# Mutating a minibinder against a Thomasclavelia endonuclease/exonuclease/phosphatase family protein

The target was an endonuclease/exonuclease/phosphatase family protein from Thomasclavelia, possibly a single domain of it, and the starting design was an 84-residue minibinder. All structures and binding outcomes here came from computational prediction, and none was measured.

Target sequence: MNKQFKLIIKILLMIISGRYYYSILTNEYCYKFVDQKKIQNLKTNTLGIGTYNIKSLNYGKNDLKSFNKDIIDLKLDIICLQEVDKNSLRSGNFDMLKIMANSSGYCYYYFYPTMWILSGYYGLGILSKYSIIEVMAQRLPNSIIREPRILTRTKLYFNEQIINIYNTHLTYADNQYRIKQMDYVKKHVDFNSYSILAGDFNSFKMNNKFKMEGVKCINENKKYKTFCEFAAPDNIFYADFFELKNCGLKKSSFSDHDLLYGEFFLKG

Starting design: MSYEIRTVTVLGHRVTVRIHRGFENRTVYEVPNLPKELQKEFQFDPEKVEREFAKALGVDPDLVVSGIMDDGSLLVASKRRRRR

This is the structural model for those sequences.
């Protein structure tokens, strides 16, 4: 087996493309937005949250209208996004998340890069109707040859509370590293606060290693087949401060993943 | 929902494939006993393994997606057709 030679070739290709190098150096941070105004919106204790792997809008603007159509009737307050491009050549060199936010009526958004892809970036995103007061990214355990993965935390101001929205996208290609990544997520998400964790966990047969002791989630029983109508890799976990009032699956008009959503009541 | 069983050869390995046809506009191919050598190749170059499975199954390689499941089995499925 020529494992060392194959690894060297893979690393060289990643260096030439710039994808791997960016992820190692720059994807862990915590920024506070100290001048962000706290805007008191409608008096409600209901928070709509979705998770949606959007496949980089299939590398263009053509599926922007499809994305808008998929979400319009759901009226979600927050959408956690996976597979988002930013100013990448393959997607037409535009700020994908900014255009999505503007066209869908979301005043607040943040792009979390995981890697550089030639002239632009690839990563996670969040759309929010509520002001963002802090963003944080942590690197997940990973193989040196695989696409970088992160856990993000966005702090939002909602109804006089600080809400923690975590987002992640675990590896699809390596079961052992996926388990390590989930173990890291379990240790670093604070479910003793007003926290919700959404994402694409790539755990198609949801086993005990992908459950969180004492933490509820929407898709525990694999009811919502969000990937190819067959598998359930997408999920939303939530702290006991939230009561799930409604949830479902919105069939995507463009992505291989459907949108998973929940409507939560904030207790107290 | 029923499935059909087929044997195909991918990258020199004979593998059993379960073919699920209960979906209106999709076929789902499940490989329950993916050889460890193919699991490792999927870890290194998942697009190559995906394309080789698509070719062996007689499906357009540009119209499928794949993922390795928690137990090491492989899922290959048709992509959602885009409207033009």
């Amino acid at each position: 087996m020529n494992k060392q030679f194959k690894l060297i070739i893979k690393i060289l290709l990643m260096i030439i493309s710039g994808r791997y190098y960016y992820s190692i150096l720059t994807n862990e941070y915590c920024y506070k937005f100290v001048d962000q105004k706290k805007i008191q919106n409608l008096k409600t204790n209901t928070l709509g949250i979705g998770t949606y792997n959007i496949k980089s809008l299939n590398y263009g603007k053509n599926d922007l209208k499809s994305f808008n159509k998929d979400i319009i009737d759901l009226k979600l307050d927050i959408i956690c996004l996976q597979e988002v491009d930013k100013n990448s050549l393959r997607s037409g060199n535009f700020d994908m998340l900014k255009i999505m936010a503007n066209s869908s009526g979301y005043c607040y958004y943040y792009f979390y890069p995981t890697m550089w892809i030639l002239s632009g970036y690839y990563g996670l995103g969040i759309l929010s109707k509520y002001s963002i007061i802090e963003v944080m990214a942590q690197r997940l355990p990973n193989s040196i040859i695989r696409e970088p993965r992160i856990l993000t935390r966005t702090k939002l101001y909602f109804n006089e509370q600080i809400i923690n929205i975590y987002n992640t996208h675990l590896t699809y290609a390596d079961n052992q590293y996926r388990i390590k990544q989930m173990d890291y997520v379990k240790k670093h998400v604070d479910f003793n606060s007003y926290s919700i964790l959404a994402g694409d966990f790539n755990s198609f047969k949801m086993n005990n290693k992908f459950k969180m002791e004492g933490v509820k989630c929407i898709n525990e029983n694999k009811k919502y087949k969000t990937f190819c109508e067959f598998a359930a890799p997408d999920n939303i976990f939530y702290a006991d401060f939230f009561e799930l009032k409604n949830c479902g699956l919105k069939k995507s008009s463009f992505s291989d993943h459907d949108l998973l959503y929940g409507e939560f009541f904030l207790k107290g | 929902m029923s499935y059909e069983i087929r044997t195909v050869t991918v990258l020199g390995h004979r593998v059993t494939v379960r073919i699920h046809r209960g979906f209106e506009n999709r076929t789902v191919y499940e490989v329950p006993n993916l050889p460890k050598e193919l699991q490792k190749e999927f870890q290194f170059d998942p697009e190559k393994v995906e394309r080789e499975f698509a070719k062996a199954l007689g499906v357009d390689p540009d119209l499928v997606v794949s993922g390795i499941m928690d137990d090491g089995s492989l899922l290959v499925a048709s992509k959602r057709r885009r409207r033009r």

The site consisted mostly of target loops. One patch presented Phe227, Cys228, Glu229 and Phe230 to the binder's strands. Another included Tyr172, Ala173, Asn175 and Arg178, together with the loop from Ser203 to Lys205, while the binder's helices also reached target Lys6, Lys10, Ile145 and Arg146. Each mutant was made from, and compared with, the current lead, meaning the best design up to that point.

## R82A

As a variant of the current lead, R82A was predicted to be an equally effective binder. Binder Arg82, in a loop near the C-terminus, had only grazed target Asp63, and alanine brushed Asp63 and Ser253. Elsewhere, binder Arg26 lost its salt bridge to target Glu229 and binder Phe44 its packing on target Lys10, at no evident cost. The mutation was not kept.

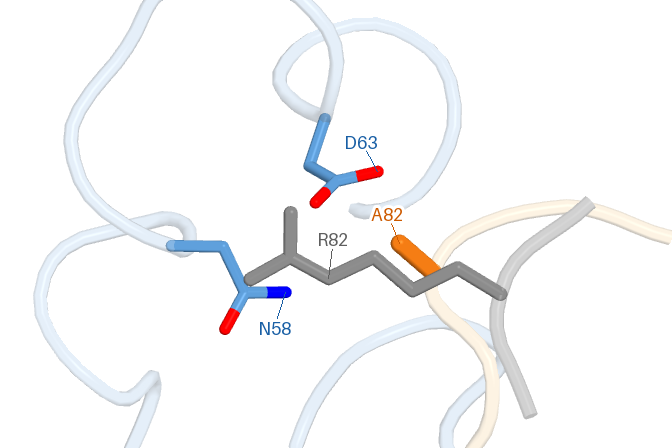
R82A, with the old side chain in gray, the new one in orange, and target Asn58 and Asp63 in blue. Only one of the repeated predictions is pictured each time, with dashes for its possible hydrogen bonds; some don't hold up in repeat predictions, and the text doesn't count them.

## F23N

With F23N in place, the modelled binder appeared to match the current lead. The loop residue Phe23 had rested against target Glu229 and Phe230, whereas asparagine found no lasting partner. Binder Arg80 gained a salt bridge to target Glu229, so either the ring contributed little or the new pairing offset its loss. Phe23 was retained.

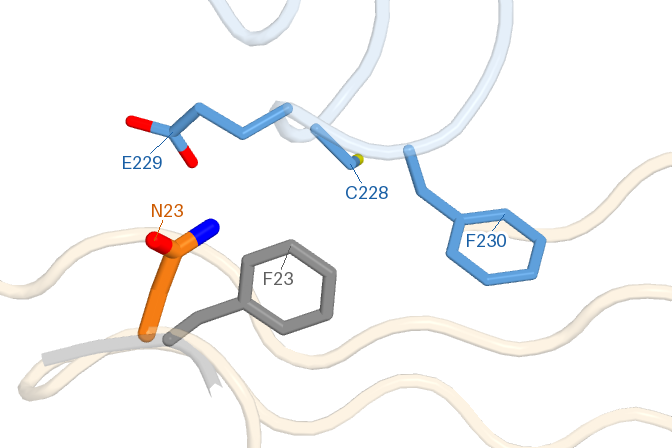
F23N beside target Cys228, Glu229 and Phe230.

## D70L

Computationally, the binder carrying D70L bound far less favorably than the current lead. From its loop, Asp70 had formed a salt bridge with target Arg178, packed against and hydrogen-bonded to Ser203, and made a backbone hydrogen bond to Asn175. The mutant could not be placed reliably, so its contacts were unknown. Leucine's side chain offers neither charge nor hydrogen bonds, which probably explained the drop, and the mutation was discarded.

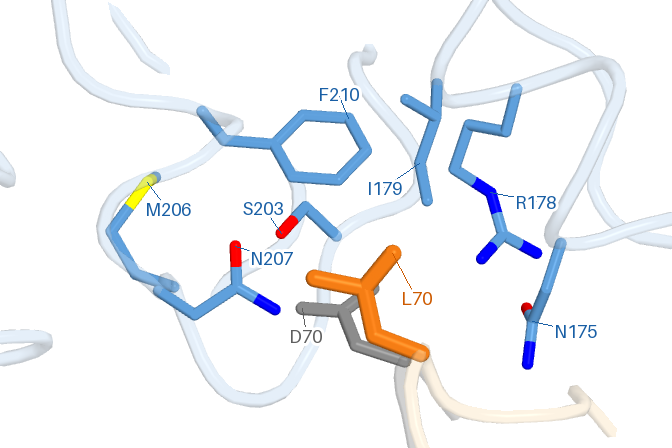
D70L laid onto the earlier design's pose, with target residues including Asn175, Arg178 and Ser203.

## R80Y

The R80Y mutant was predicted to bind about as effectively as the current lead. In the binder's C-terminal loop, Arg80 had packed against target Lys251 and hydrogen-bonded to the backbone of Ser252. Tyrosine made no persistent contact, while binder Asp70 gained packing on target Asn207. Relief of the repulsion between arginine and lysine may have balanced the lost contacts. The lead was unchanged.

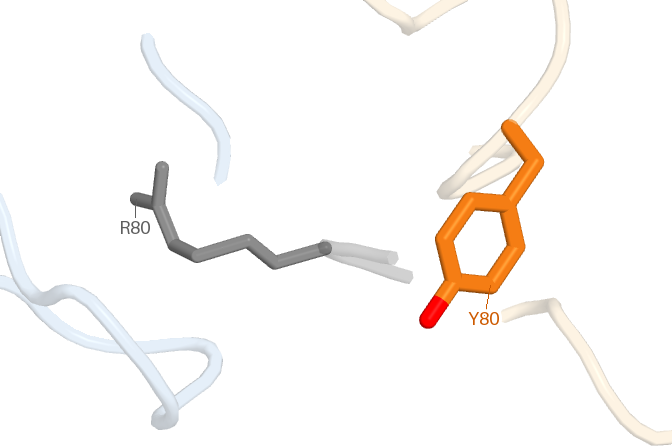
R80Y, with the old binder laid onto the new pose and no target residue near enough to draw.

## V28I

With V28I in place, the binder appeared to equal the current lead in predicted binding. Valine and isoleucine both lay against target Phe230 from the third strand, and binder Glu24 came near the like-charged target Glu229. Both side chains are β-branched and hydrophobic, and the extra carbon apparently added little. Val28 stayed.

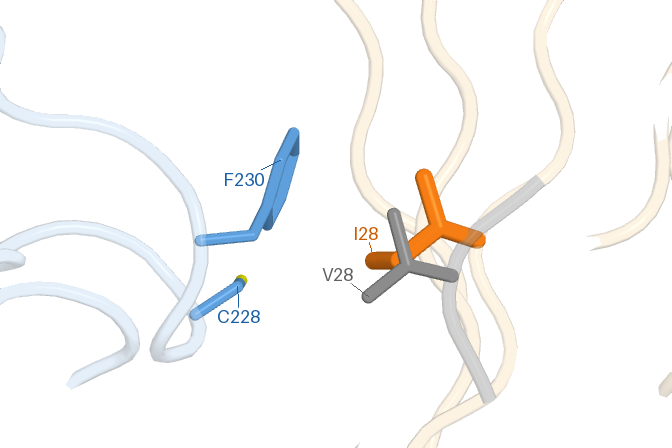
V28I near target Cys228 and Phe230.

## A77R

Computationally, the binder carrying A77R bound unfavorably compared with the current lead. Ala77, on the fifth strand, had sat against target Cys228, and the arginine mutant gave no trustworthy binding arrangement. A long, charged side chain plausibly did not fit where a methyl group had. The mutation was dropped.

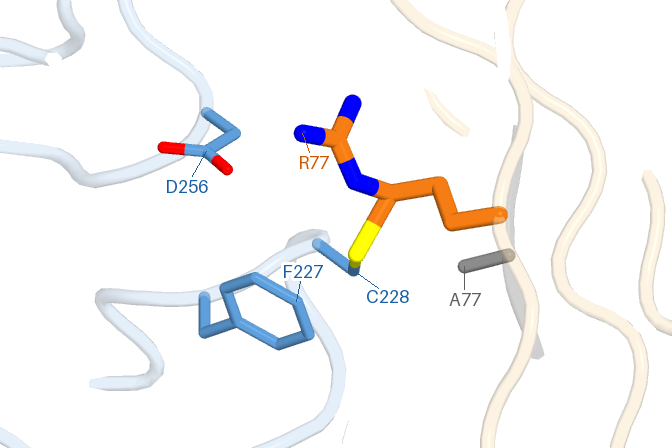
A77R with target Phe227, Cys228 and Asp256.

## H20F

As a variant of the current lead, H20F was computed to be a similarly effective binder. On the second strand, phenylalanine leaned on target Phe230 as histidine had, suggesting that either flat ring could serve. Binder Val65 lost its packing against target Asp256. His20 was kept.

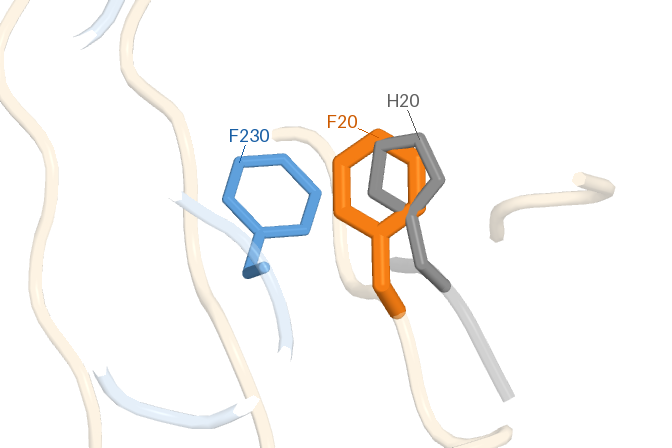
H20F next to target Phe230.

## S66T

With S66T in place, the modelled binder appeared level with the current lead. Serine and threonine alike only skimmed target Tyr172 from the fourth strand. Binder Glu24 gained a backbone hydrogen bond to target Glu229, with their negative charges close together, while binder Arg26 lost its salt bridge to that residue. The mutation was not carried forward.

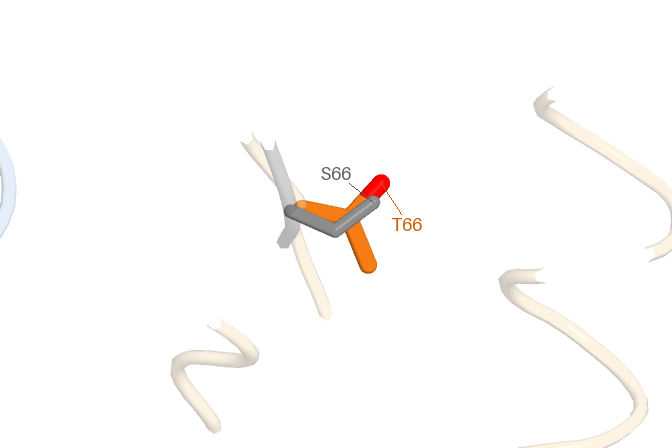
S66T, with no target residue close enough to be drawn.

## D70I

Computationally, the binder carrying D70I bound much more poorly than the current lead. Isoleucine removed the carboxylate that had engaged target Arg178 and Ser203, and no dependable pose emerged. As with leucine, a hydrocarbon side chain seemed unable to stand in for those polar interactions. Asp70 remained.

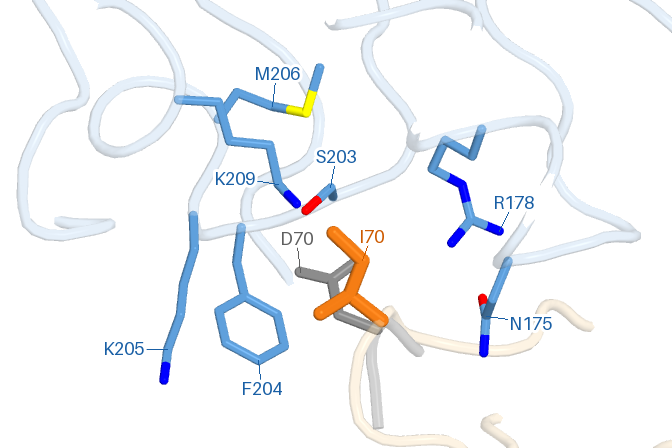
D70I among target residues including Asn175, Arg178, Ser203 and Lys205.

## D70Q

The D70Q mutant was predicted to be a far weaker binder than the current lead. Its placement was also too uncertain to read contacts from. Glutamine can form hydrogen bonds, but it is neutral and longer than aspartate. Taken with leucine and isoleucine, this suggested that the position needed more than polarity, most likely a compact negative charge facing target Arg178. The mutation was rejected.

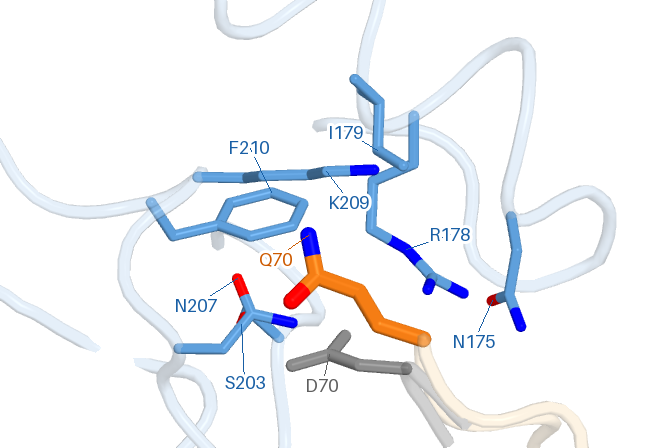
D70Q laid onto the earlier design's pose, with target residues including Asn175, Arg178, Ser203 and Phe210.

## R26Y

With R26Y in place, the binder was predicted to outbind the current lead by a wide margin. Arg26, on the third strand, had packed on target Cys228 and formed a salt bridge with Glu229. Tyrosine lay against both residues and made a backbone hydrogen bond to Glu229. Binder Glu24 and Asn25 also gained backbone hydrogen bonds to that glutamate, although Glu24 brought a like charge close.

The ring may have seated this stretch of the binder more snugly against the target loop. The salt bridge had already looked dispensable in R82A and S66T, and the Glu24 bond had appeared in S66T without a net benefit. R26Y was carried forward as the current lead.

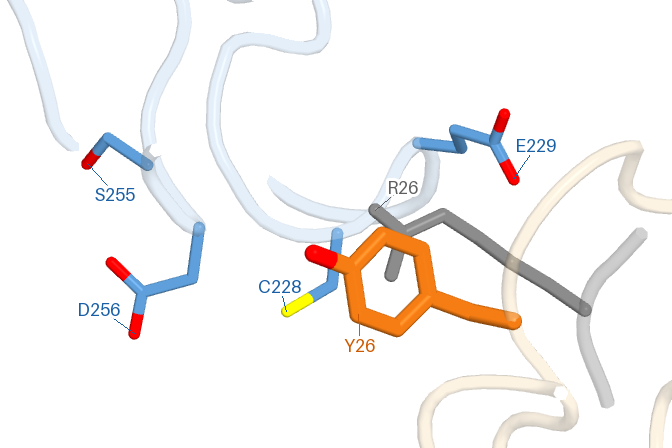
R26Y with target Cys228, Glu229, Ser255 and Asp256.

## L75V

Computationally, the binder carrying L75V bound much less favorably than the current lead, which now contained Tyr26. In that lead, Leu75 reached from the fifth strand to target Phe204, Phe227 and Phe230, but valine touched only Phe230. Packing was also lost between binder His20 and target Phe230, binder Pro46 and target Ala173, and binder Ile68 and target Asp174, though binder Met69 gained a backbone hydrogen bond to target Asn175. Valine was probably too short to fill the space among the aromatic rings. Leu75 was retained.

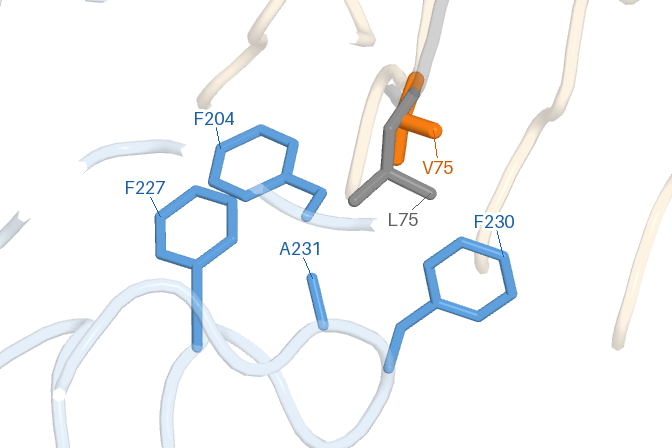
L75V with target Phe204, Phe227, Phe230 and Ala231.

## I68A

As a variant of the current lead, I68A was predicted to be a weaker binder. Alanine preserved the main-chain hydrogen bond between the fourth strand and target Tyr172, but gave up isoleucine's packing on Ala173, Asp174 and Asn175 and its backbone hydrogen bond to Arg178. The backbone bond to target Asn175 shifted from binder Asp70 to Met69. The larger side chain seemed to supply contact surface and help position its neighbours, and Ile68 stayed.

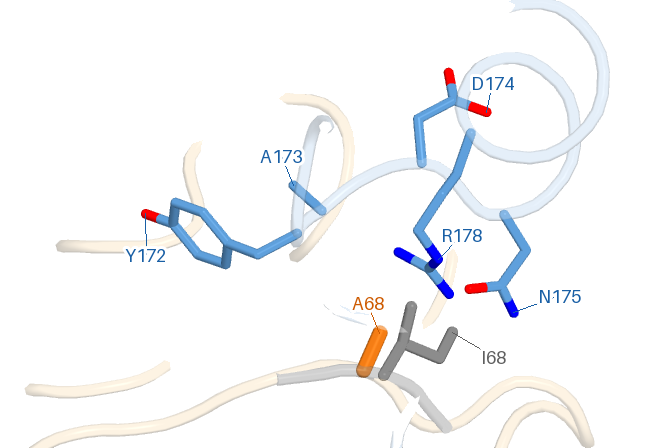
I68A alongside target Tyr172, Ala173, Asp174, Asn175 and Arg178.

## M69D

With M69D in place, the modelled binder appeared to outbind the current lead. Met69, on the fourth strand, had lain against target Phe204 and Lys205. Aspartate still packed on Phe204 and added hydrogen bonds to the backbone of both residues. A carboxylate readily accepts bonds from backbone NH groups, which likely outweighed the lost packing, including that of binder Ile68 on target Asp174. M69D joined R26Y in the current lead.

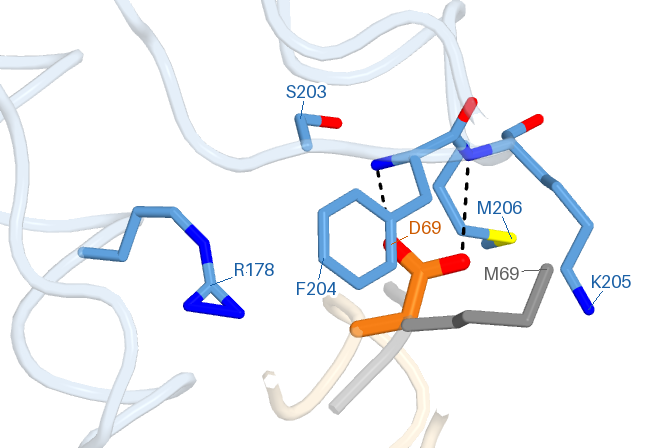
M69D with target Arg178 and Ser203 through Met206.

## F42Y

Computationally, the binder carrying F42Y bound comparably to the current lead. From the first helix, either ring rested on target Tyr172 and Ala173, and the added hydroxyl brought no new contact. Phe42 was kept.

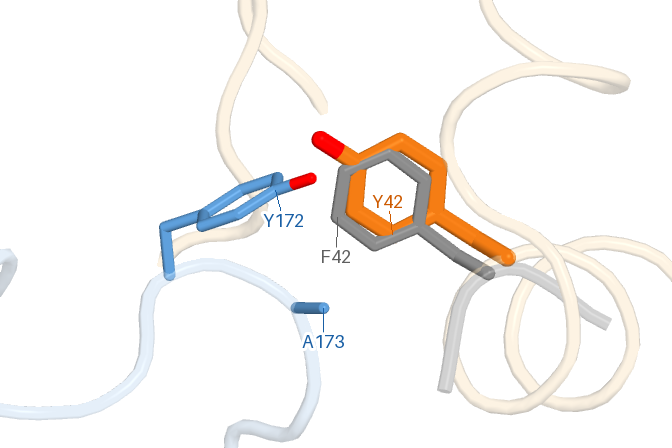
F42Y beside target Tyr172 and Ala173.

## The final design and what the target favored

The best design overall carried R26Y and M69D. It had a confidently modelled interface and was predicted to bind far better than the starting design.

Final design: MSYEIRTVTVLGHRVTVRIHRGFENYTVYEVPNLPKELQKEFQFDPEKVEREFAKALGVDPDLVVSGIDDDGSLLVASKRRRRR

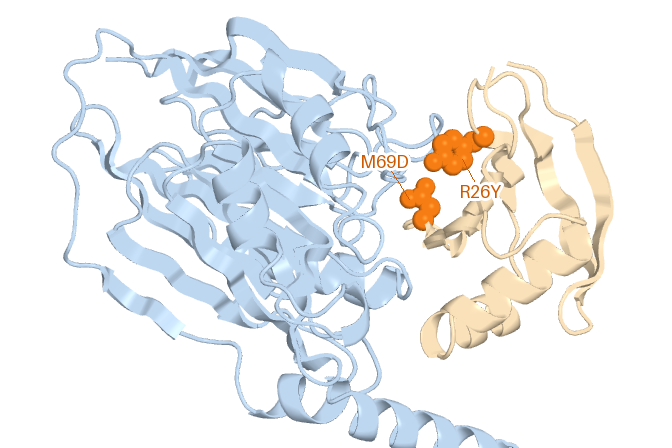
The whole final complex, with the target in pale blue, the binder in pale orange and the side chains that differ from the start as orange spheres.

Around the target's aromatic patch, the predictions favored tyrosine at binder position 26, lying against target Cys228 and Glu229, and leucine at 75, long enough to reach target Phe204, Phe227 and Phe230. Along the fourth strand and the following loop, they favored a bulky hydrophobic residue at 68, aspartate at 69 to bond with the target's backbone, and aspartate at 70 to pair with target Arg178.

The predictions argued against neutral replacements for Asp70, shorter side chains at 68 or 75, and arginine in place of the small Ala77. The substitutions tried at binder positions 20, 23, 28, 42, 66, 80 and 82 made little predicted difference, although those at 20, 28 and 42 preserved the residue's packing and so did not show that it could be given up.